# Shaping a minibinder against an OmpR/PhoB-type domain-containing protein

The target, from Actinomycetota bacterium: MASGDAASGMDDGTVNAYSVSDVRVLAIGAGQVQPVVEVLRDAGFHVDECHDGTTGYDGYGVVLMDPMAGLSGRRPTLAVTAADVLRIDVGQRAITVDGRPMVLTAREYALLAHLMAEPRRVFTRDQLLGDLWGSSWRSDGIVTEYIRRLRGHLVPHGLANCLVTRHGFGYSYNPDAPVTLN

The starting binder, 65 residues long: MLYVQLLGENPALYPFDLSRGPPSRRIRREILRRARRRARSPEDLVRAIFELLEERSGFRYRRRR

This is the structural model for those sequences.
């Protein structure tokens, strides 16, 4: 950046050294993202449209989709939320990430399943304690400790942020939390 | 609602009303003119476009927590 002295006349925007053709855009979801695709094409971006997921995200710098497009098509794993990959599998009595069971203790499973059963609802620590540990349990840091453990299980999957601390109130599960990419 | 993943960044959610169709051509030109002044890369241009679309809508679907 030693030659920044030539920048005195660059405020007109003509000195931008980038081209939109350097970035390819993948738009996933039939028709539902079309209004945004038109804006991006007006800007000069090359936008490929996809109705269902493919494994070929190579070469794209931007991926966009309607997260609710699963009602009308497939979604790629890279553009997913907690609701897309975390499932309570009643048959396995497990919570799965992309179909693979998480290794959880019975209490960890019960806590996570309890939160997932009522998405976005804020449960107080006392509610969780009573519901999962029983009315005779003394109030201490046990719920907080189990939230910490669950976050530890979720970090490798990019999902720790789906357990939301509501400071002064308790905890909730956010099904819209994005999977964090490596 | 629009999910956007920029390579190497955390994804973002933009609360656009995708059912209404695109903004008018005049509005799109205005958004692009403003976005181009702000952007320093193609990725920045994408982000600036979506931020300006969000501002015009006056519509915020959700804040991430």
């Amino acid at each position: 950046m030693a030659s920044g002295d030539a920048a005195s006349g660059m405020d007109d925007g003509t000195v931008n050294a980038y081209s939109v053709s350097d970035v390819r855009v993948l738009a996933i979801g039939a028709g539902q993202v079309q209004p945004v695709v038109e804006v991006l094409r007006d800007a000069g971006f090359h936008v490929d449209e996809c109705h269902d997921g493919t494994t070929g995200y190579d070469g794209y710098g931007v991926v966009l989709m309607d997260p609710m497009a699963g009602l009308s098509g497939r979604r790629p794993t890279l553009a997913v939320t907690a609701a897309d990959v975390l499932r309570i599998d009643v048959g396995q009595r497990a919570i799965t990430v992309d179909g693979r069971p998480m290794v959880l203790t019975a209490r960890e499973y019960a806590l996570l399943a309890h939160l997932m059963a009522e998405p976005r609802r804020v449960f107080t620590r006392d509610q969780l304690l009573g519901d999962l540990w029983g009315s005779s349990w003394r109030s201490d840091g046990i719920v907080t400790e189990y939230i910490r453990r669950l976050r530890g299980h979720l970090v490798p999957h990019g999902l720790a942020n789906c357990l939301v601390t509501r400071h002064g109130f308790g905890y909730s599960y956010n099904p819209d939390a994005p999977v964090t990419l490596n | 609602m629009l999910y956007v993943q920029l390579l190497g960044e955390n994804p973002a959610l933009y609360p656009f009303d995708l059912s209404r169709g695109p903004p008018s051509r005049r509005i799109r030109r205005e958004i692009l003119r403003r976005a181009r002044r702000r952007a320093r890369s193609p990725e920045d241009l994408v982000r600036a476009i979506f931020e300006l679309l969000e501002e015009r809508s006056g519509f915020r679907y959700r804040r991430r927590r």

The site combines an exposed strand, target Val62 to Asp66, with a helical face running from Gln32 to Ala43. The binder's first strand pairs with the target's through backbone hydrogen bonds, while its two helices cover a largely nonpolar patch that includes target Val36, Val39 and Phe45.

All structures are models, and whether a change strengthens, weakens or maintains binding is calculated rather than measured. Every change is made in the binder, and each mutant is built from and compared with the best design so far.

## Tyr3Leu and Glu43Gln

With leucine in place of Tyr3 and glutamine in place of Glu43, predicted affinity is about the same, and neither change is kept. The pose shifts, but leucine preserves the first strand's backbone bond to target Met65 and its packing against Met65 and Pro67, suggesting that an aromatic ring is not essential. Position 43, in the second helix, only grazes target Val23 either way.

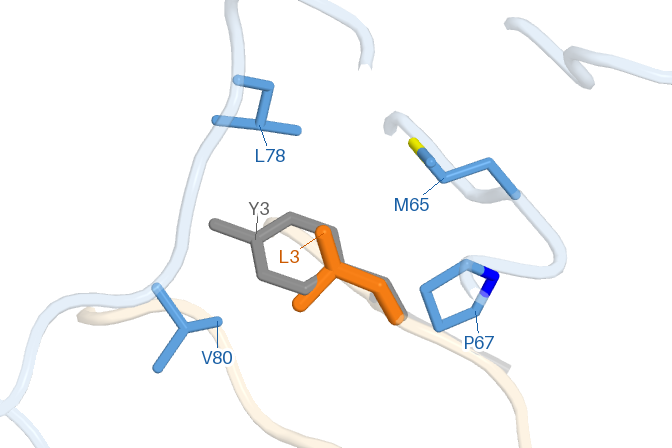
Leucine in place of Tyr3 near target Met65 and Pro67, with the old side chain gray, the new one orange and target residues blue. In every panel, a dashed line is a polar contact in that particular model; the text follows the consensus of the predictions, so the two can differ.

## Leu2Tyr, Leu18Met and Ala39Gln

Tyrosine in place of Leu2, methionine in place of Leu18 and glutamine in place of Ala39 make predicted binding far weaker. Leu2 had rested on target Val36 and Leu64, and Leu18, in a loop, on target Gln32 and Asp66; Ala39 made only glancing contact. The discarded mutant cannot be placed reliably, so no single cause emerges.

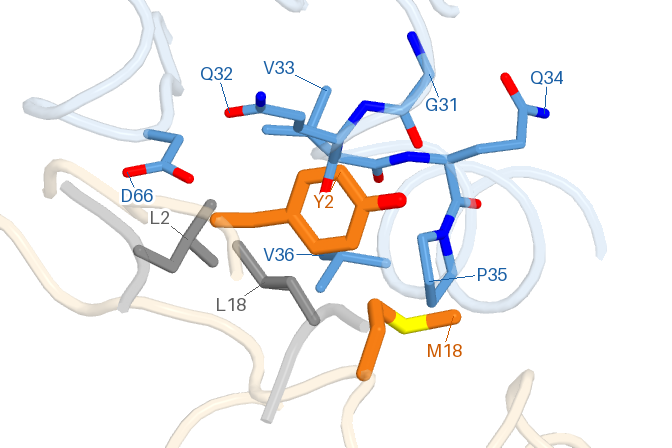
Changes at Leu2 and Leu18, overlaid on the earlier pose near target Gln32, Val36 and Asp66.

## Arg28Phe, Leu45Trp and Ile49Phe

Phenylalanine in place of Arg28, tryptophan in place of Leu45 and phenylalanine in place of Ile49 lower predicted affinity and are dropped. No dependable pose results. Phenylalanine cannot reproduce Arg28's salt bridge from the first helix to target Asp42, and the larger rings on the second helix may crowd target Phe45.

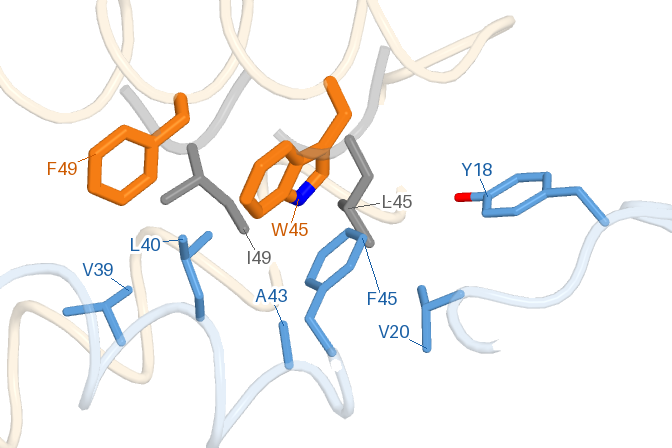
Changes at Leu45 and Ile49, overlaid on the earlier pose near target Val39 and Phe45.

## Ala39Ile

With isoleucine in place of Ala39, the modelled interaction gets much weaker, and alanine stays. This loop residue only brushed target Asn16 and Tyr18, and the mutant's placement is uncertain. Together with the earlier glutamine mutant, this suggests that the turn between the helices accommodates bulk poorly.

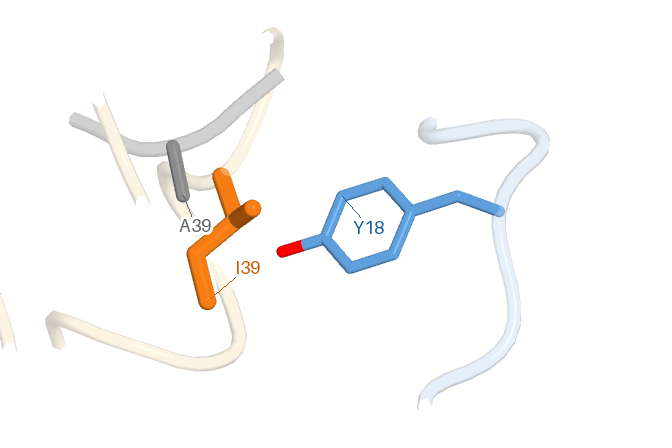
Isoleucine in place of Ala39, overlaid on the earlier pose beside target Tyr18.

## Gln5Phe, Pro42Arg and Val46Ile

A mutant with phenylalanine in place of Gln5, arginine in place of Pro42 and isoleucine in place of Val46 scores below the best design so far and is set aside. Gln5 had paired with target Val63, Pro42 lay against target Tyr18, Val20 and Val23, and Val46 against target Phe45 and Val62. Every replacement is larger, so crowding is plausible, though there is no trustworthy pose to confirm it.

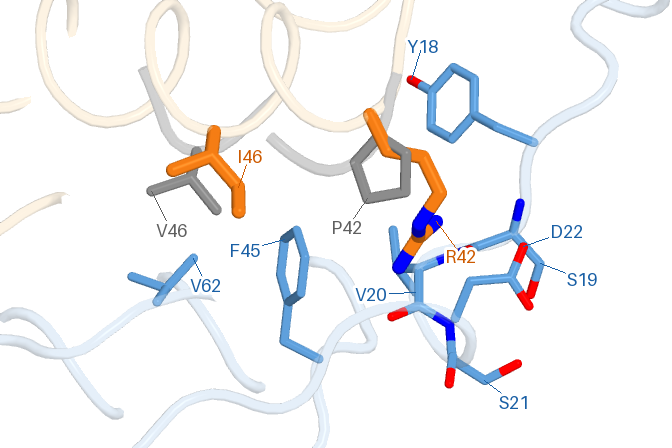
Changes at Pro42 and Val46, overlaid on the earlier pose near target Tyr18, Val20 and Phe45.

## Ala12Ser and Leu32Ile

Serine in place of Ala12 and isoleucine in place of Leu32 give higher predicted affinity, and both are carried forward. Position 12, in the second strand, has no lasting target contact either way. In a shifted pose, Ile32 retains leucine's packing on target Asp42 and Ala43 and also reaches Val39. Its branching may suit this helical surface, but the changes are not tested separately.

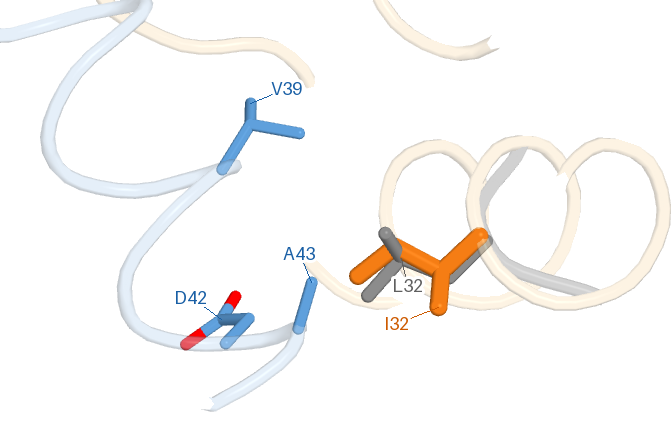
Isoleucine in place of Leu32 beside target Val39, Asp42 and Ala43.

## Phe16Leu and Pro42Ala

Leucine in place of Phe16 and alanine in place of Pro42 leave predicted binding essentially level, and are not adopted. Both smaller residues lose contact: Leu16, in the second strand, scarcely reaches target Val36, and Ala42 packs only on target Val23. As the pose moves, binder Leu2 trades target Val36 for Gln32 and Asp66, and binder Arg28 meets target Glu38, perhaps compensating.

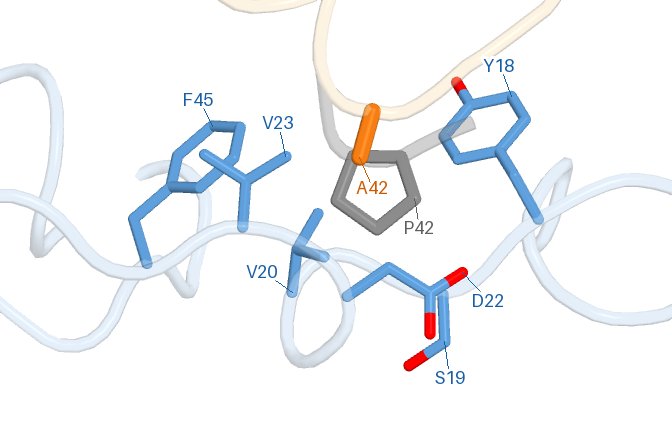
Alanine in place of Pro42 near target Tyr18, Val20 and Val23.

## Ser41Pro

Proline in place of Ser41 makes predicted affinity far lower and is rejected; the model finds no convincing pose. Serine's slight contact with target Tyr18 hardly explains this. It immediately precedes the second helix, so proline may remove a helix-capping hydrogen bond or distort the turn.

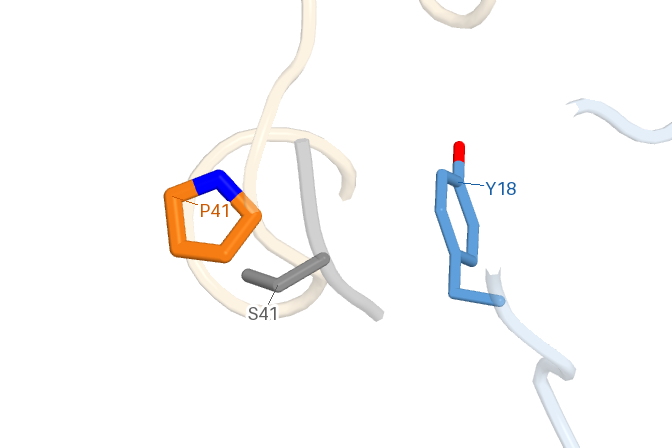
Proline in place of Ser41, overlaid on the earlier pose beside target Tyr18.

## Pro15Glu, Leu45Val and Ser57Ala

With glutamate in place of Pro15, valine in place of Leu45 and alanine in place of Ser57, the modelled interaction gets stronger, making this the best design so far. Positions 15 and 57 have no consistent target contact, and Val45 packs on target Tyr18 and Phe45 as leucine did.

The pose shifts, however. Binder Tyr3 gains target Leu78, Gln5 hydrogen-bonds to the backbone of target Ala79, and Leu7 packs on that alanine, while binder Phe50 loses target Leu40. A smaller residue at 45 might permit this reseating, but any of the changes could contribute.

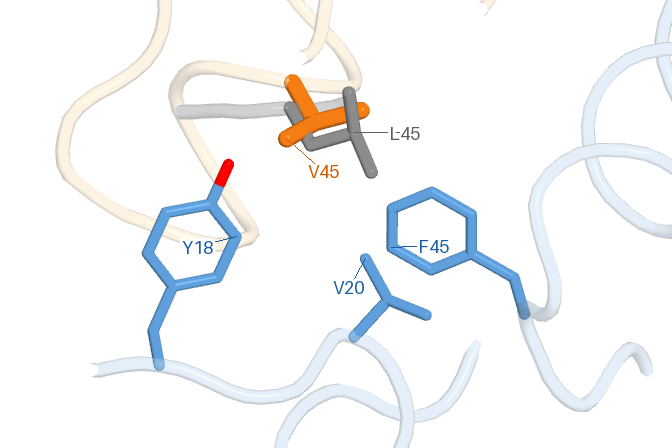
Valine in place of Leu45 near target Tyr18, Val20 and Phe45.

## Ser41Asp and Glu43Asp

Predicted binding is much weaker with aspartate in place of both Ser41 and Glu43, so neither is retained. The original residues only skimmed target Tyr18, Val23 and Gly61, and the new pose is unreliable. Aspartate usually caps helices well, so capping alone would not explain both mutants at 41; added charge or altered local geometry may matter.

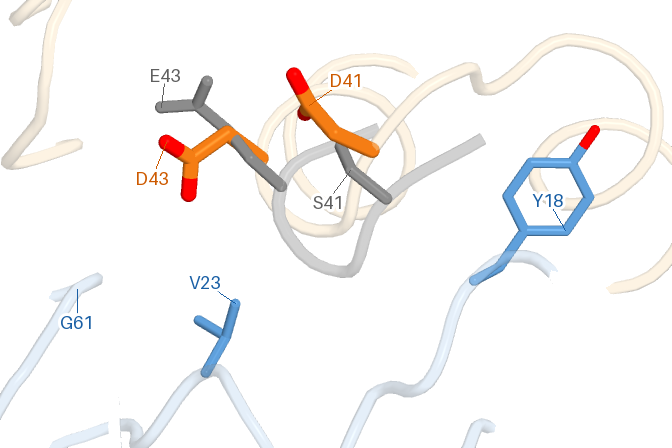
Aspartate in place of Ser41 and Glu43 near target Tyr18, Val23 and Gly61.

## Gln5Leu and Pro11Thr

Leucine in place of Gln5 and threonine in place of Pro11 score far below the best design so far and are abandoned, with no secure placement. Leucine's side chain cannot supply glutamine's hydrogen bond to target Ala79. Pro11 had packed on target Ala177 and Pro178 and made a backbone bond to Asn174, an arrangement that its rigid ring may help the loop maintain.

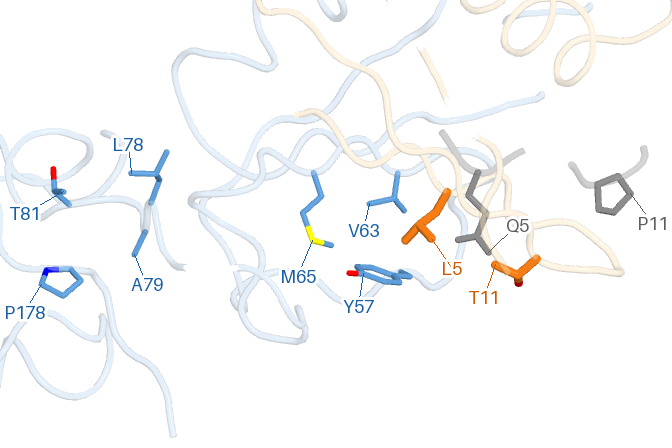
Changes at Gln5 and Pro11 near target Leu78, Ala79 and Pro178.

## Tyr3Thr and Leu53Phe

Threonine in place of Tyr3 and phenylalanine in place of Leu53 sharply lower predicted affinity, and both are discarded. Thr3 keeps its backbone bond and touches target Pro67, but no longer packs on Met65 or Leu78. Since leucine was tolerated earlier, position 3 probably needs nonpolar bulk. Phe53, in the second helix, newly meets target Val39, though its own effect is unresolved.

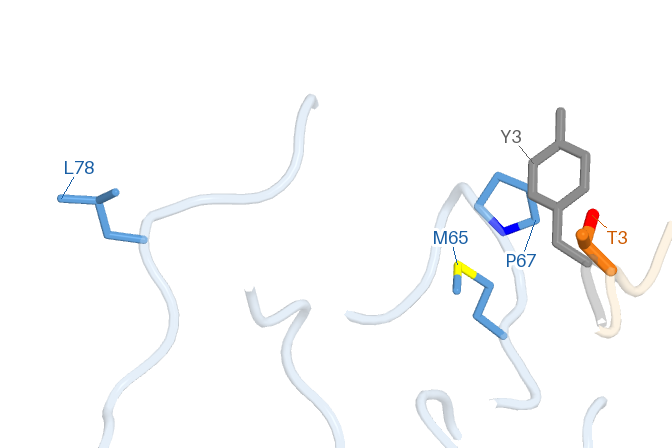
Threonine in place of Tyr3 beside target Met65, Pro67 and Leu78.

## Tyr61Phe

Phenylalanine in place of Tyr61 makes predicted binding stronger and is carried forward. Neither ring steadily contacts the target from this third-strand position. Elsewhere, binder Pro11 gains target Asp176, and binder Arg64 loses a backbone bond to target Arg120. Removing the hydroxyl presumably acts indirectly; the contacts do not explain the gain.

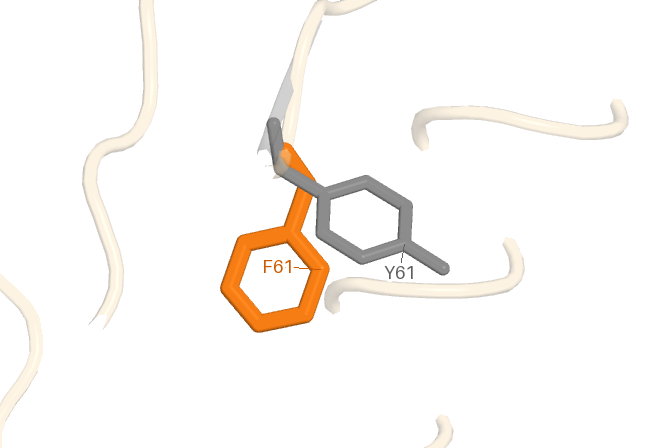
Phenylalanine in place of Tyr61, with no target residue close enough to draw.

## Leu18Phe

With phenylalanine in place of Leu18, the modelled interaction holds roughly steady, so leucine remains. The ring adds target Val36 to the existing contact with Pro35, and binder Arg36 gains a backbone bond to target Tyr18. Extra contact does not necessarily raise predicted affinity.

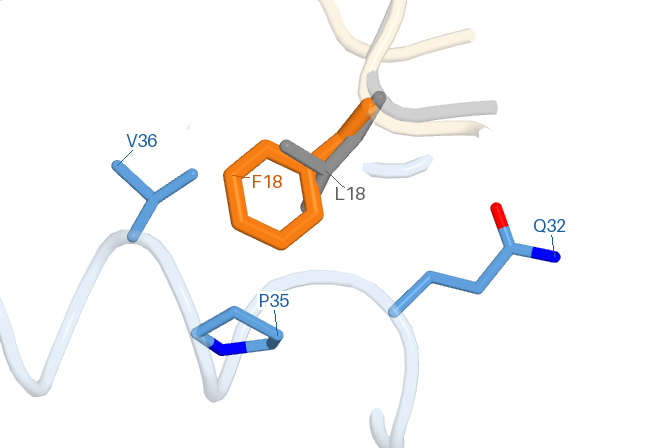
Phenylalanine in place of Leu18 near target Gln32, Pro35 and Val36.

## Arg33Gln

Glutamine in place of Arg33 scores about level with the best design so far and is not kept. Neither residue engages the target consistently from the first helix, so the charge appears dispensable. Binder Leu18 and Arg65 pick up target Val36 and Pro175, respectively, without evident benefit.

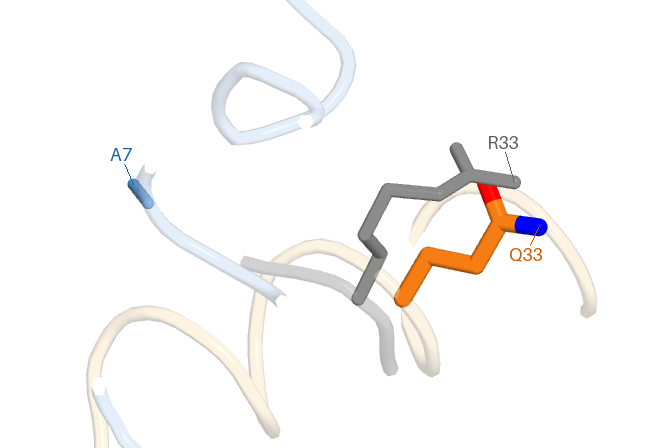
Glutamine in place of Arg33 near target Ala7.

## Leu2Ile, Pro11Leu and Val46Ala

Isoleucine in place of Leu2, leucine in place of Pro11 and alanine in place of Val46 make the modelled interaction far weaker, and none is kept. In a shifted pose, Ile2 exchanges target Asp66 for Val36, Ala46 loses target Val62, and Leu11 loses all of proline's steady contacts. Binder Leu7 and Leu13 also release target Pro178 and Asp176, suggesting that the loop's hold on the target's C-terminal segment matters.

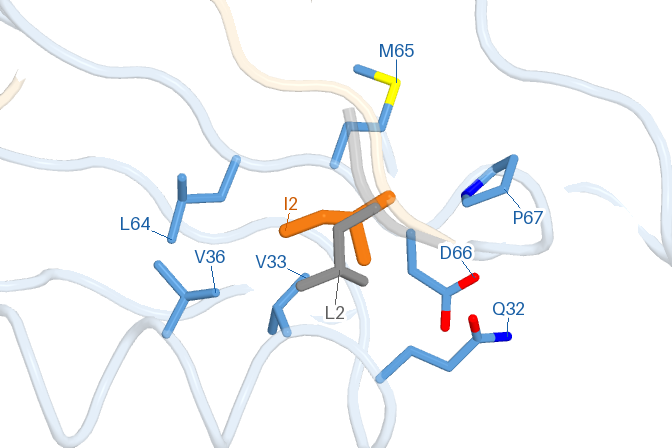
Isoleucine in place of Leu2 near target Gln32, Val33, Val36 and Asp66.

## Leu6Met, Pro22Ser and Ile32Leu

Predicted affinity is lower with methionine in place of Leu6, serine in place of Pro22 and leucine in place of Ile32, so these are dropped. Met6 still packs on target Val62, and Leu32 on target Asp42 and Ala43. Ser22 largely gives up proline's packing on target Pro35, while binder Arg28 loses a salt bridge to target Glu38 and binder Arg63 leaves target Arg120. A looser loop at 22 is one possible cause.

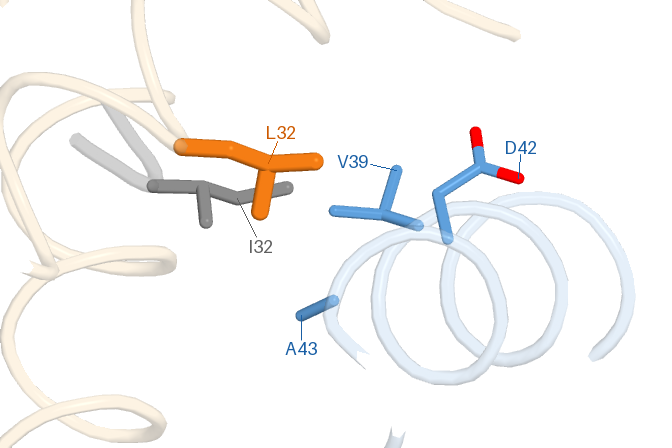
Leucine in place of Ile32 beside target Val39, Asp42 and Ala43.

## What the target asks of a binder

The best design overall carries Ser12, Glu15, Ile32, Val45, Ala57 and Phe61. Its predicted binding is far stronger than the starting binder's, and its interface is modelled with confidence.

Its sequence: MLYVQLLGENPSLYEFDLSRGPPSRRIRREIIRRARRRARSPEDVVRAIFELLEERAGFRFRRRR

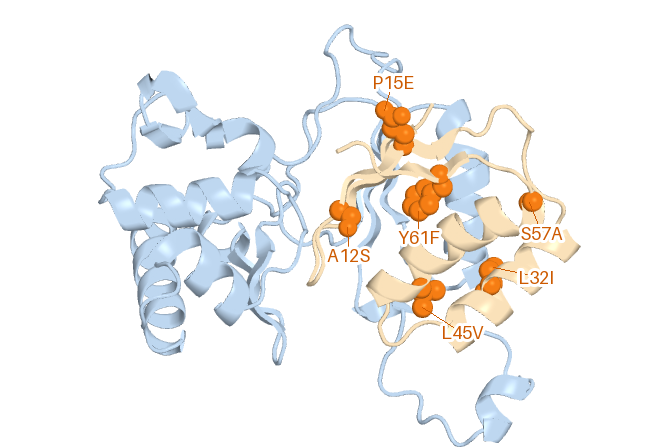
The final complex, with the target pale blue, the binder pale orange and changed side chains as orange spheres.

The predictions favor a binder strand whose residues 3, 5 and 7 pair with target Met65, Val63 and Gly61. They favor a sizeable nonpolar side chain at 3, glutamine at 5 to bond with target Ala79, and proline at 11 against the target's C-terminal segment.

Along the target's helix, they favor nonpolar binder residues at 2, 16, 18, 22, 32 and 50, with Arg28 facing the acidic target residues Glu38 and Asp42. Compact side chains at binder positions 42, 45 and 46 suit the patch around target Tyr18 and Phe45. Many of these preferences are inferred from combined changes.

The clearest things to avoid, according to the predictions, are isoleucine in place of Ala39 and proline in place of Ser41, each costly alone despite little original target contact. Crowding the second helix and stripping polarity from position 5 also look unfavorable.